The target is a helix-turn-helix domain-containing protein from Micrococcaceae.

Target sequence: MIVKHIKSDTPPTLPLWPDAAHELGIGRSTAYELVRTNQFPIRVLRLGKKILVSRADLNRYLGIDPDHAA

Starting nanobody, numbered sequentially along the chain like the target: QVQLVESGGGLVQAGDSLRLACAASGIFFSLAAMGWFRQAPGKEREYIARINPVRGKTYYADSVKGRYTISRDNAKNTAYLQMNSLKPEDTANYYCAASRTAGDLITVEEYDYWGQGTQVTVSS

In silico complex, binder last:
């Protein structure tokens, strides 16, 4: 049922809300406010109206070891 | 304006313990990485320890590993450095630093904000 090694297909980006915000422990309003005021701690990517965060940058920010990153 | 204010420095004897505090304001503290550096007279500023935001993972320079403990209290916007088994070689000005960005955070250039420092003097 579950395909082995599905984690290797993790997208290189994730949405600011809810995904990145949940991992950062911040609420929706706070996340968008920090981006709007250029205070978000990780570089954001804008794709149209979507705001995305790099998986690699988020992991580095959270202190996840690059060799054992999820 | 971001301010970092260190406190807790002083004169102690070898073998003593001391706890430094770094009170932060003007920054979204829970998302800031916090670090401690020190600088003895005539030497370059030396990385000591850092604590990541969110999950609070800690890292230490080899020179202090096992003797120093960095921690944070997000409710008080404060980082701490517990220093045990102090040696005369630990005598230095101790600086608190903060970064909003990712990185290894072991170099001075990686930190965006700095305190004024607090002097720690360890007599033999």
């Amino acid at each position: 049922m579950i395909v082995k090694h599905i984690k290797s297909d993790t997208p290189p980006t994730l949405p600011l809300w809810p995904d990145a915000a949940h991992e950062l422990g911040i609420g929706r309003s706070t996340a968008y406010e920090l981006v709007r005021t250029n205070q978000f701690p990780i570089r954001v990517l804008r794709l149209g109206k979507k705001i995305l965060v790099s998986r690699a940058d988020l992991n580095r920010y959270l202190g996840i070891d690059p060799d054992h990153a999820a | 304006q971001v301010q970092l204010v260190e406190s807790g420095g002083g004169l102690v004897q070898a073998g003593d313990s001391l706890r430094l505090a770094c009170a932060a304001s003007g920054i979204f503290f829970s998302l800031a990485a916090m670090g401690w550096f020190r600088q003895a007279p005539g030497k370059e500023r030396e990385y000591i320890a850092r604590i990541n935001p969110v999950r609070g993972k800690t890292y230490y320079a080899d020179s202090v590993k096992g003797r120093y403990t960095i921690s944070r209290d997000n409710a008080k916007n404060t980082a701490y450095l517990q220093m045990n088994s102090l040696k005369p070689e630990d005598t230095a000005n101790y600086y608190c630093a903060a970064s909003r960005t990712a990185g290894d955070l072991i170099t001075v250039e990686e930190y965006d904000y700095w305190g004024q420092g607090t002097q720690v003097t360890v007599s033999s």

All structures and binding effects described here are computed predictions, not measurements.

## Step 1: position 55

Changing R to L at position 55, in the nanobody's CDR2, is predicted to strengthen binding. The arginine only grazes the target's L62 and I64, whereas the leucine packs against L62. Both target side chains are hydrophobic, so a compact nonpolar partner probably suits them better than a long, charged one. This design becomes the incumbent, the best so far and the basis for the next edit.

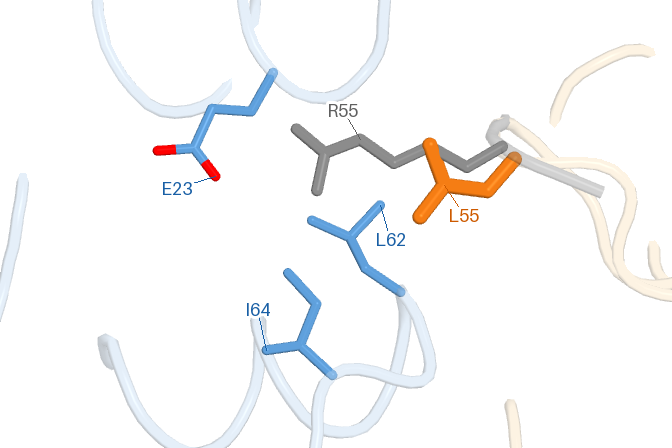
R to L at position 55 near target E23, L62 and I64, with the old side chain in gray, the new one in orange and target residues in blue. In every panel, a dashed line is a polar contact in that particular model; the text follows the consensus of the predictions, so the two can differ.

## Step 2: positions 33 and 100

With A to F at position 33 in CDR1 and R to M at position 100 in CDR3, predicted affinity increases. The alanine makes no consistent contact, but the phenylalanine reaches the target's Y61 and packs against it. M100, like the arginine before it, only brushes target Q39, P41 and Y61. The new aromatic contact is a plausible explanation, although the two edits cannot be judged separately. Both are carried forward.

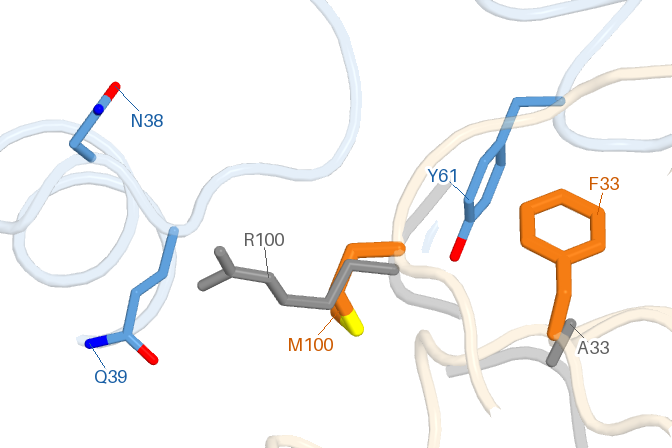
A to F at position 33 and R to M at position 100, with target N38, Q39 and Y61.

## Step 3: positions 33 and 100

Combining F to I at position 33 with M to L at position 100 is predicted to impair binding severely. The incumbent's F33 rests on target Y61 and its M100 lies at the edge of the interface, but the variant has no reliable modelled pose. Both swaps preserve hydrophobic character, which suggests that shape matters too. Neither is kept.

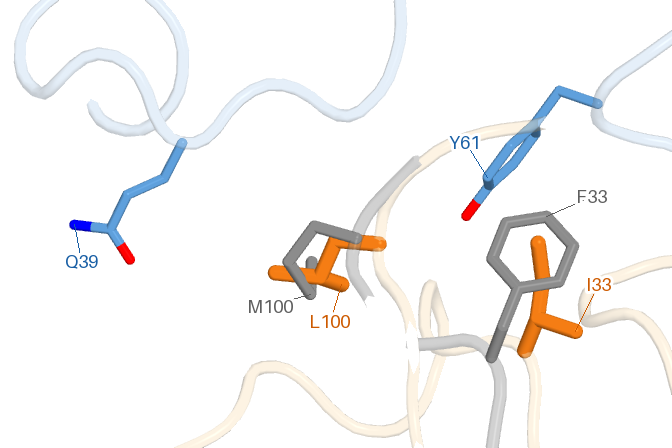
F to I at position 33 and M to L at position 100, with target Q39 and Y61.

## Step 4: position 101

The design with T to R at position 101, in CDR3, is expected to be a stronger binder. Old and new side chains both make only glancing contact with the target's P41, so the contacts here do not explain the gain. R101 joins the incumbent.

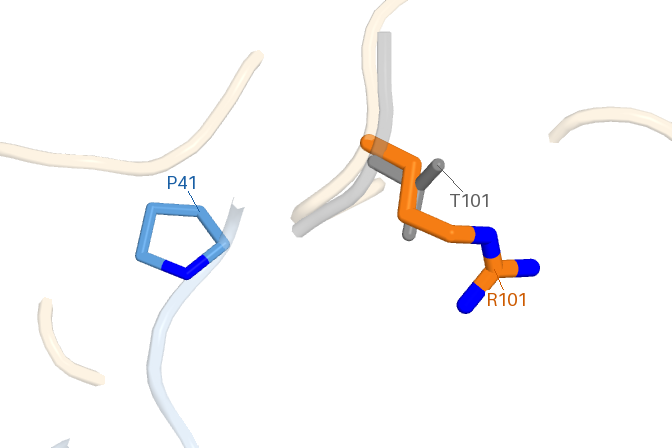
T to R at position 101, beside target P41.

## Step 5: position 31

Predicted affinity decreases sharply with L to R at position 31, in CDR1. The leucine packs against target I26 and P41, and its backbone forms a hydrogen bond with target Y61. With arginine, no dependable pose emerges. A likely reason is that this nonpolar site fits leucine closely and offers little to compensate for burying a charge. L31 stays.

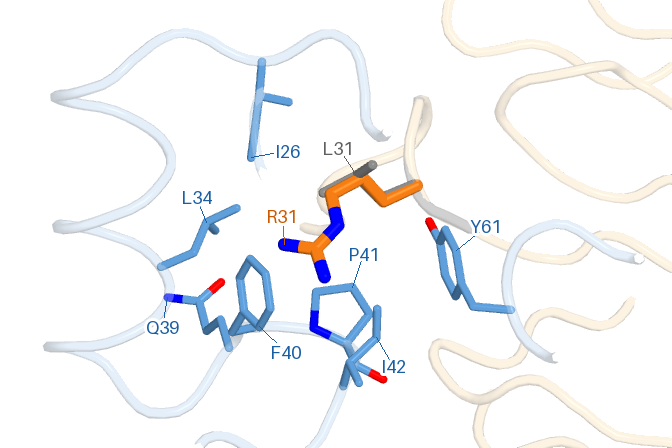
L to R at position 31, with the variant laid onto the earlier design's pose, among target I26, L34, Q39, F40, P41, I42 and Y61.

## Step 6: position 54

V to L at position 54, in CDR2, is predicted to weaken binding greatly. The valine sits against the target's L24 and L62, both in helices, while the leucine variant cannot be placed on the target with confidence. Leucine is only one carbon larger, but it branches farther from the backbone, and the space here may be too tight for it. The incumbent keeps V54.

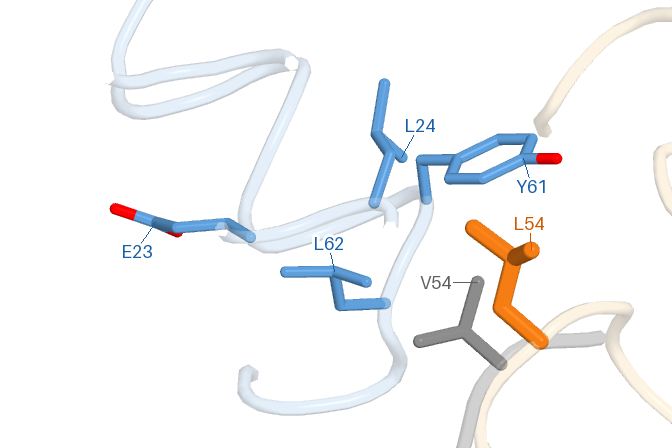
V to L at position 54, with target E23, L24, Y61 and L62.

## Step 7: position 101

With R to I at position 101, the design ranks lower. Each side chain makes only slight contact with target P41, leaving the difference unexplained. Arginine has now outranked both threonine and isoleucine, so this position may prefer a long, polar side chain to a short, branched one. R101 is retained.

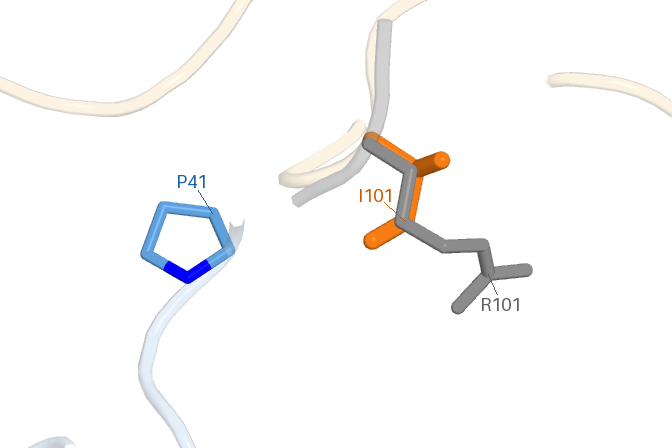
R to I at position 101, beside target P41.

## Step 8: positions 33 and 101

The variant carrying F to D at position 33 and R to K at position 101 is expected to be a far weaker binder. Its pose is too uncertain for contacts to be read. Aspartate puts a small, charged group where a ring lay against target Y61, while lysine preserves the positive charge near target P41. The first is the more drastic chemical change, but either could contribute, and both are dropped.

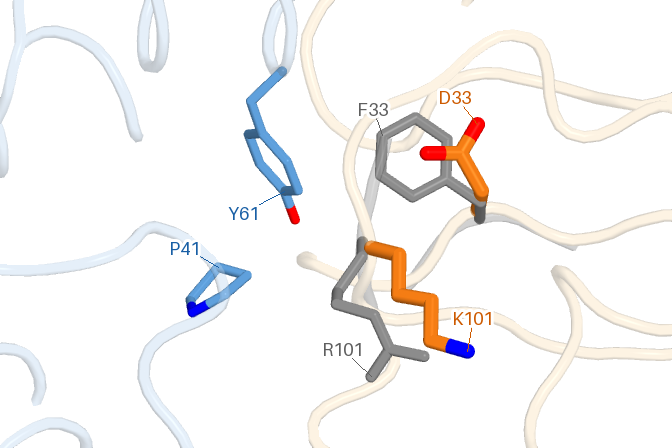
F to D at position 33 and R to K at position 101, with target P41 and Y61.

## Step 9: positions 28 and 31

Two CDR1 edits, F to T at position 28 and L to F at position 31, are together predicted to impair binding heavily. In the incumbent, F28 covers target I26, T30 and L34, and L31 meets I26 and P41. The variant yields no trustworthy pose. Threonine may cover too little surface, and a ring at 31 may crowd its site, so moving bulk between these positions appears not to preserve the fit. The incumbent stands.

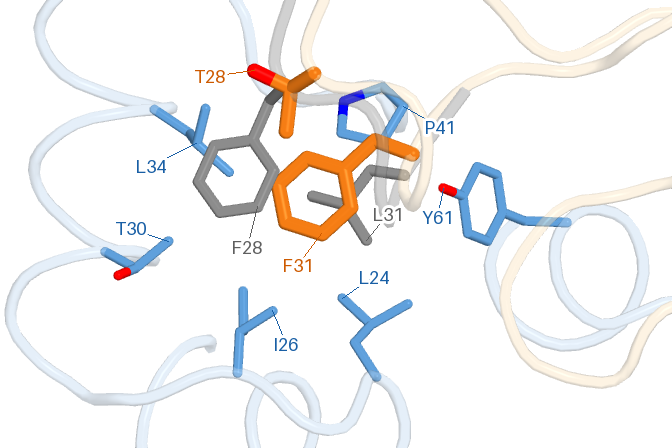
F to T at position 28 and L to F at position 31, with target L24, I26, T30, L34, P41 and Y61.

## Step 10: positions 52 and 99

N to L at position 52 in CDR2, together with S to A at position 99 in CDR3, is predicted to improve binding. N52 skims target G63, and L52 lightly touches Y61 and L62 as well. Position 99 has no consistent target contact before or after. Elsewhere, the nanobody's K57 gains a hydrogen bond to the backbone of target G63. A subtle resettling of CDR2 could account for the gain, but neither edit is tested alone. Both enter the incumbent.

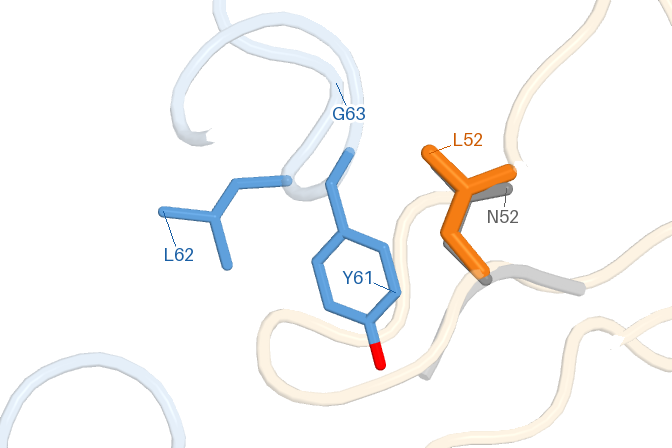
N to L at position 52, with target Y61, L62 and G63.

## Step 11: positions 53 and 55

The design ranks much lower with P to I at position 53 and L to W at position 55. Beforehand, P53 packs against target Y61, and L55 against L62 and I64. Afterward, the complex cannot be modelled reliably. Losing proline may loosen CDR2, or tryptophan may be too large for its site. Both edits are discarded.

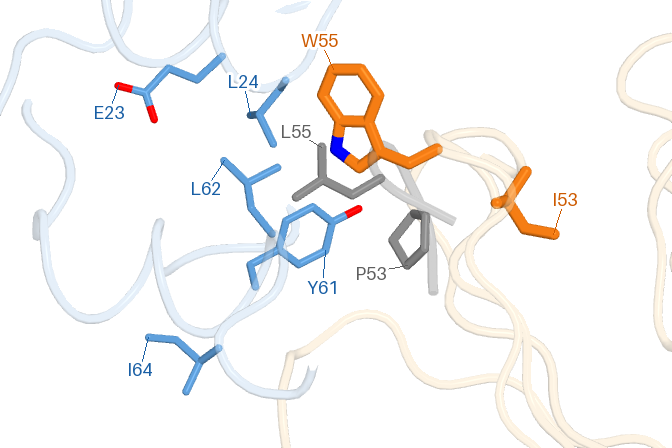
P to I at position 53 and L to W at position 55, with target E23, L24, Y61, L62 and I64.

## Step 12: positions 31 and 59

Pairing L to I at position 31 with Y to F at position 59, in CDR2, is predicted to weaken binding substantially. I31 keeps the backbone hydrogen bond to target Y61 and the packing on P41, but it meets target L34 in place of I26. F59 loses the tyrosine's faint contact with target G63, and the nanobody's A102 no longer packs against target R60. Two conservative swaps thus seem to shift the fit across the interface, with no way to apportion the loss. Neither is adopted.

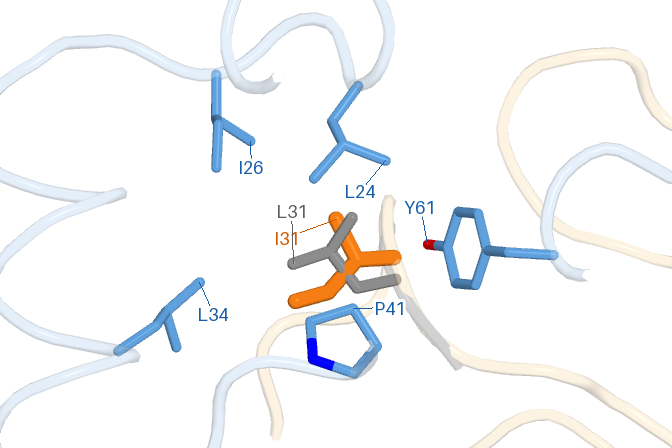
L to I at position 31, with target L24, I26, L34, P41 and Y61.

## Step 13: position 28

Predicted affinity decreases with F to P at position 28. Phenylalanine spans target I26, T30 and L34, whereas proline retains only L34. The smaller side chain probably leaves much of this largely nonpolar patch uncovered, and it may also constrain the CDR1 backbone. F28 remains.

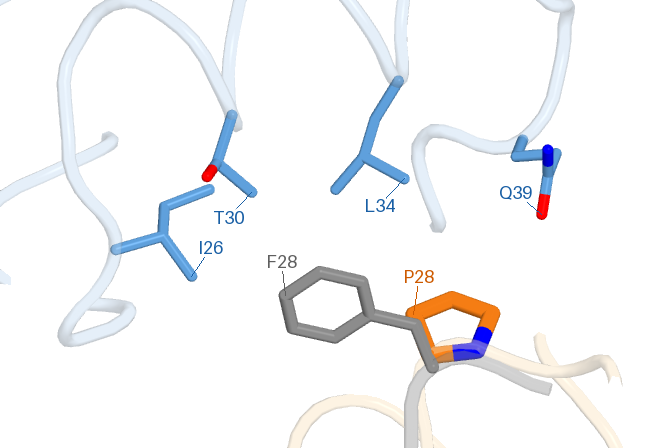
F to P at position 28, with target I26, T30, L34 and Q39.

## Step 14: positions 31 and 32

L to T at position 31 and A to T at position 32 give what is expected to be a much weaker binder. T31 still hydrogen bonds to target Y61 through its backbone, but the packing against I26 and P41 is gone. Position 32, also in CDR1, just grazes Y61 in both designs. Although T32 may share responsibility, the result suggests that the backbone bond at 31 needs a well-fitting side chain alongside it. The incumbent is unchanged.

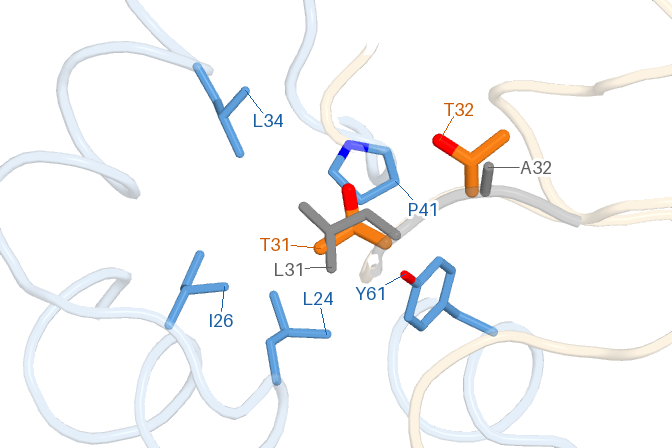
L to T at position 31 and A to T at position 32, with target L24, I26, L34, P41 and Y61.

## Step 15: positions 28 and 55

Together, F to V at position 28 and L to M at position 55 are predicted to impair binding. Valine keeps only a marginal contact with target L34 and gives up I26 and T30. Methionine packs against target L62 and I64 as leucine does, but the hydrogen bond from the nanobody's K57 to the target's G63 backbone disappears. The lost coverage at 28 echoes the proline result, though M55 may also play a part. Both edits are set aside.

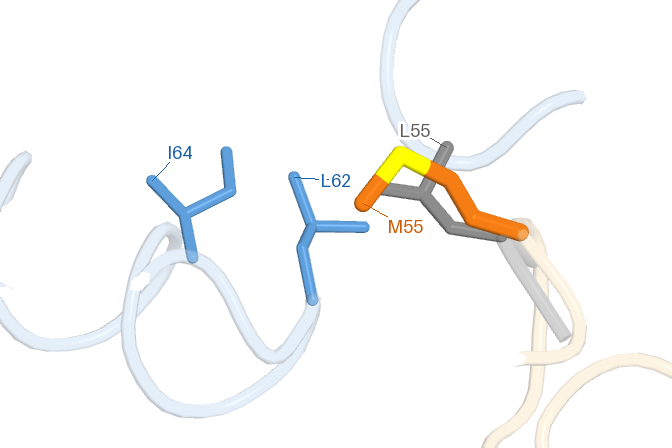
L to M at position 55, with target L62 and I64.

## Step 16: position 33

F to L at position 33 ranks lower than the incumbent. Leucine still packs against target Y61, but other contacts shift: the nanobody's L31 gains target L24, and its A102 trades target R60 for Y61. A flat ring may match the tyrosine better, or hold the neighboring loops in a more favorable arrangement. New contacts, then, need not raise predicted affinity. F33 is kept.

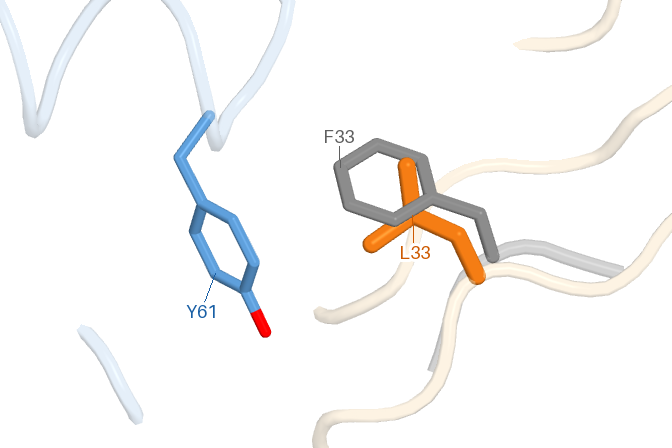
F to L at position 33, beside target Y61.

## Step 17: positions 33 and 102

With F to Y at position 33 and A to M at position 102, in CDR3, the design is expected to be a weaker binder. Y33 packs against target Y61 just as F33 does. Whereas A102 rests only on target R60, M102 packs against target D57, R60 and Y61 and forms a backbone-to-backbone hydrogen bond with P41. These richer contacts do not explain the decline. The added hydroxyl or the bulkier methionine may carry a cost that they do not reveal. Neither edit goes forward.

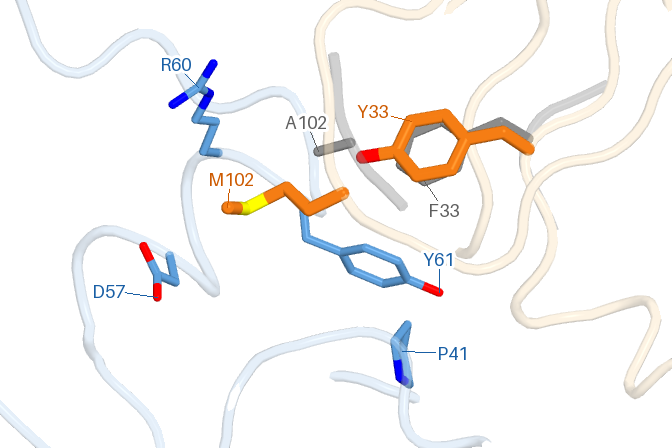
F to Y at position 33 and A to M at position 102, with target P41, D57, R60 and Y61.

## Step 18: position 55

Replacing the side chain at position 55, L to N, is predicted to weaken binding. Asparagine forms a hydrogen bond with the backbone of target L62 but loses leucine's packing against L62 and I64. As with arginine in step 1, a polar side chain seems a poorer match for this hydrophobic pair, even when it finds a hydrogen bond partner. L55 stays.

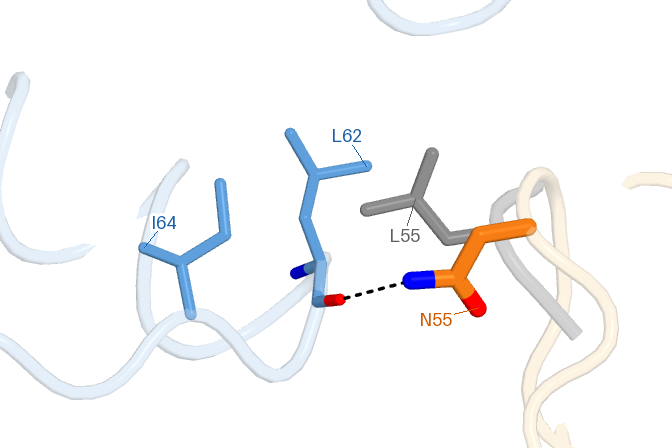
L to N at position 55, with target L62 and I64.

## The resulting design

The best design overall is the incumbent from step 10. It carries A to F at position 33, N to L at position 52, R to L at position 55, S to A at position 99, R to M at position 100 and T to R at position 101. It ranks far higher than the starting nanobody, and its interface is modelled with confidence.

Final sequence: QVQLVESGGGLVQAGDSLRLACAASGIFFSLAFMGWFRQAPGKEREYIARILPVLGKTYYADSVKGRYTISRDNAKNTAYLQMNSLKPEDTANYYCAAAMRAGDLITVEEYDYWGQGTQVTVSS

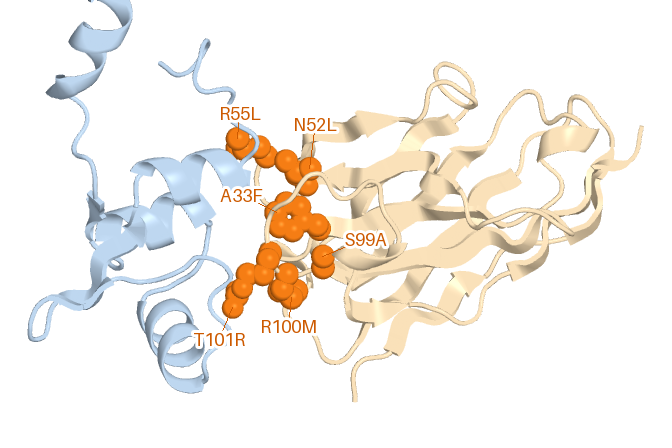
The whole final complex, with the target in pale blue, the nanobody in pale orange and the side chains that differ from the start as orange spheres.

## What this target wants from a binder

The predictions favor closely fitted hydrophobic side chains in CDR1 and CDR2. In CDR1, they favor a broad ring at 28 to cover target I26, T30 and L34, and leucine at 31 to pack against target I26 and P41 while its backbone bonds to Y61. Phenylalanine at 33 and, in CDR2, proline at 53 both rest on that same target tyrosine. CDR2 also supplies a small valine at 54 for target L24 and L62, and a medium-sized nonpolar residue at 55, leucine in the best design, for target L62 and I64.

Polar contacts are made largely with the target's backbone. In the final model, the nanobody's K57 bonds to that of G63, and R101 to that of F40 and P41. The R101 bonds are not evident in the earlier comparisons, but they offer a possible reason for the preference for arginine. Beside it, the small A102 packs against target R60.

The predictions argue against charge at 31, polar side chains at 55, smaller residues at 28, leucine in place of V54 or F33, and isoleucine in place of R101. Every variant that alters L31 ranks far lower, although only arginine is tested alone. On this surface, the predictions favor preserving side-chain shape at the central positions over simply adding bulk or contacts.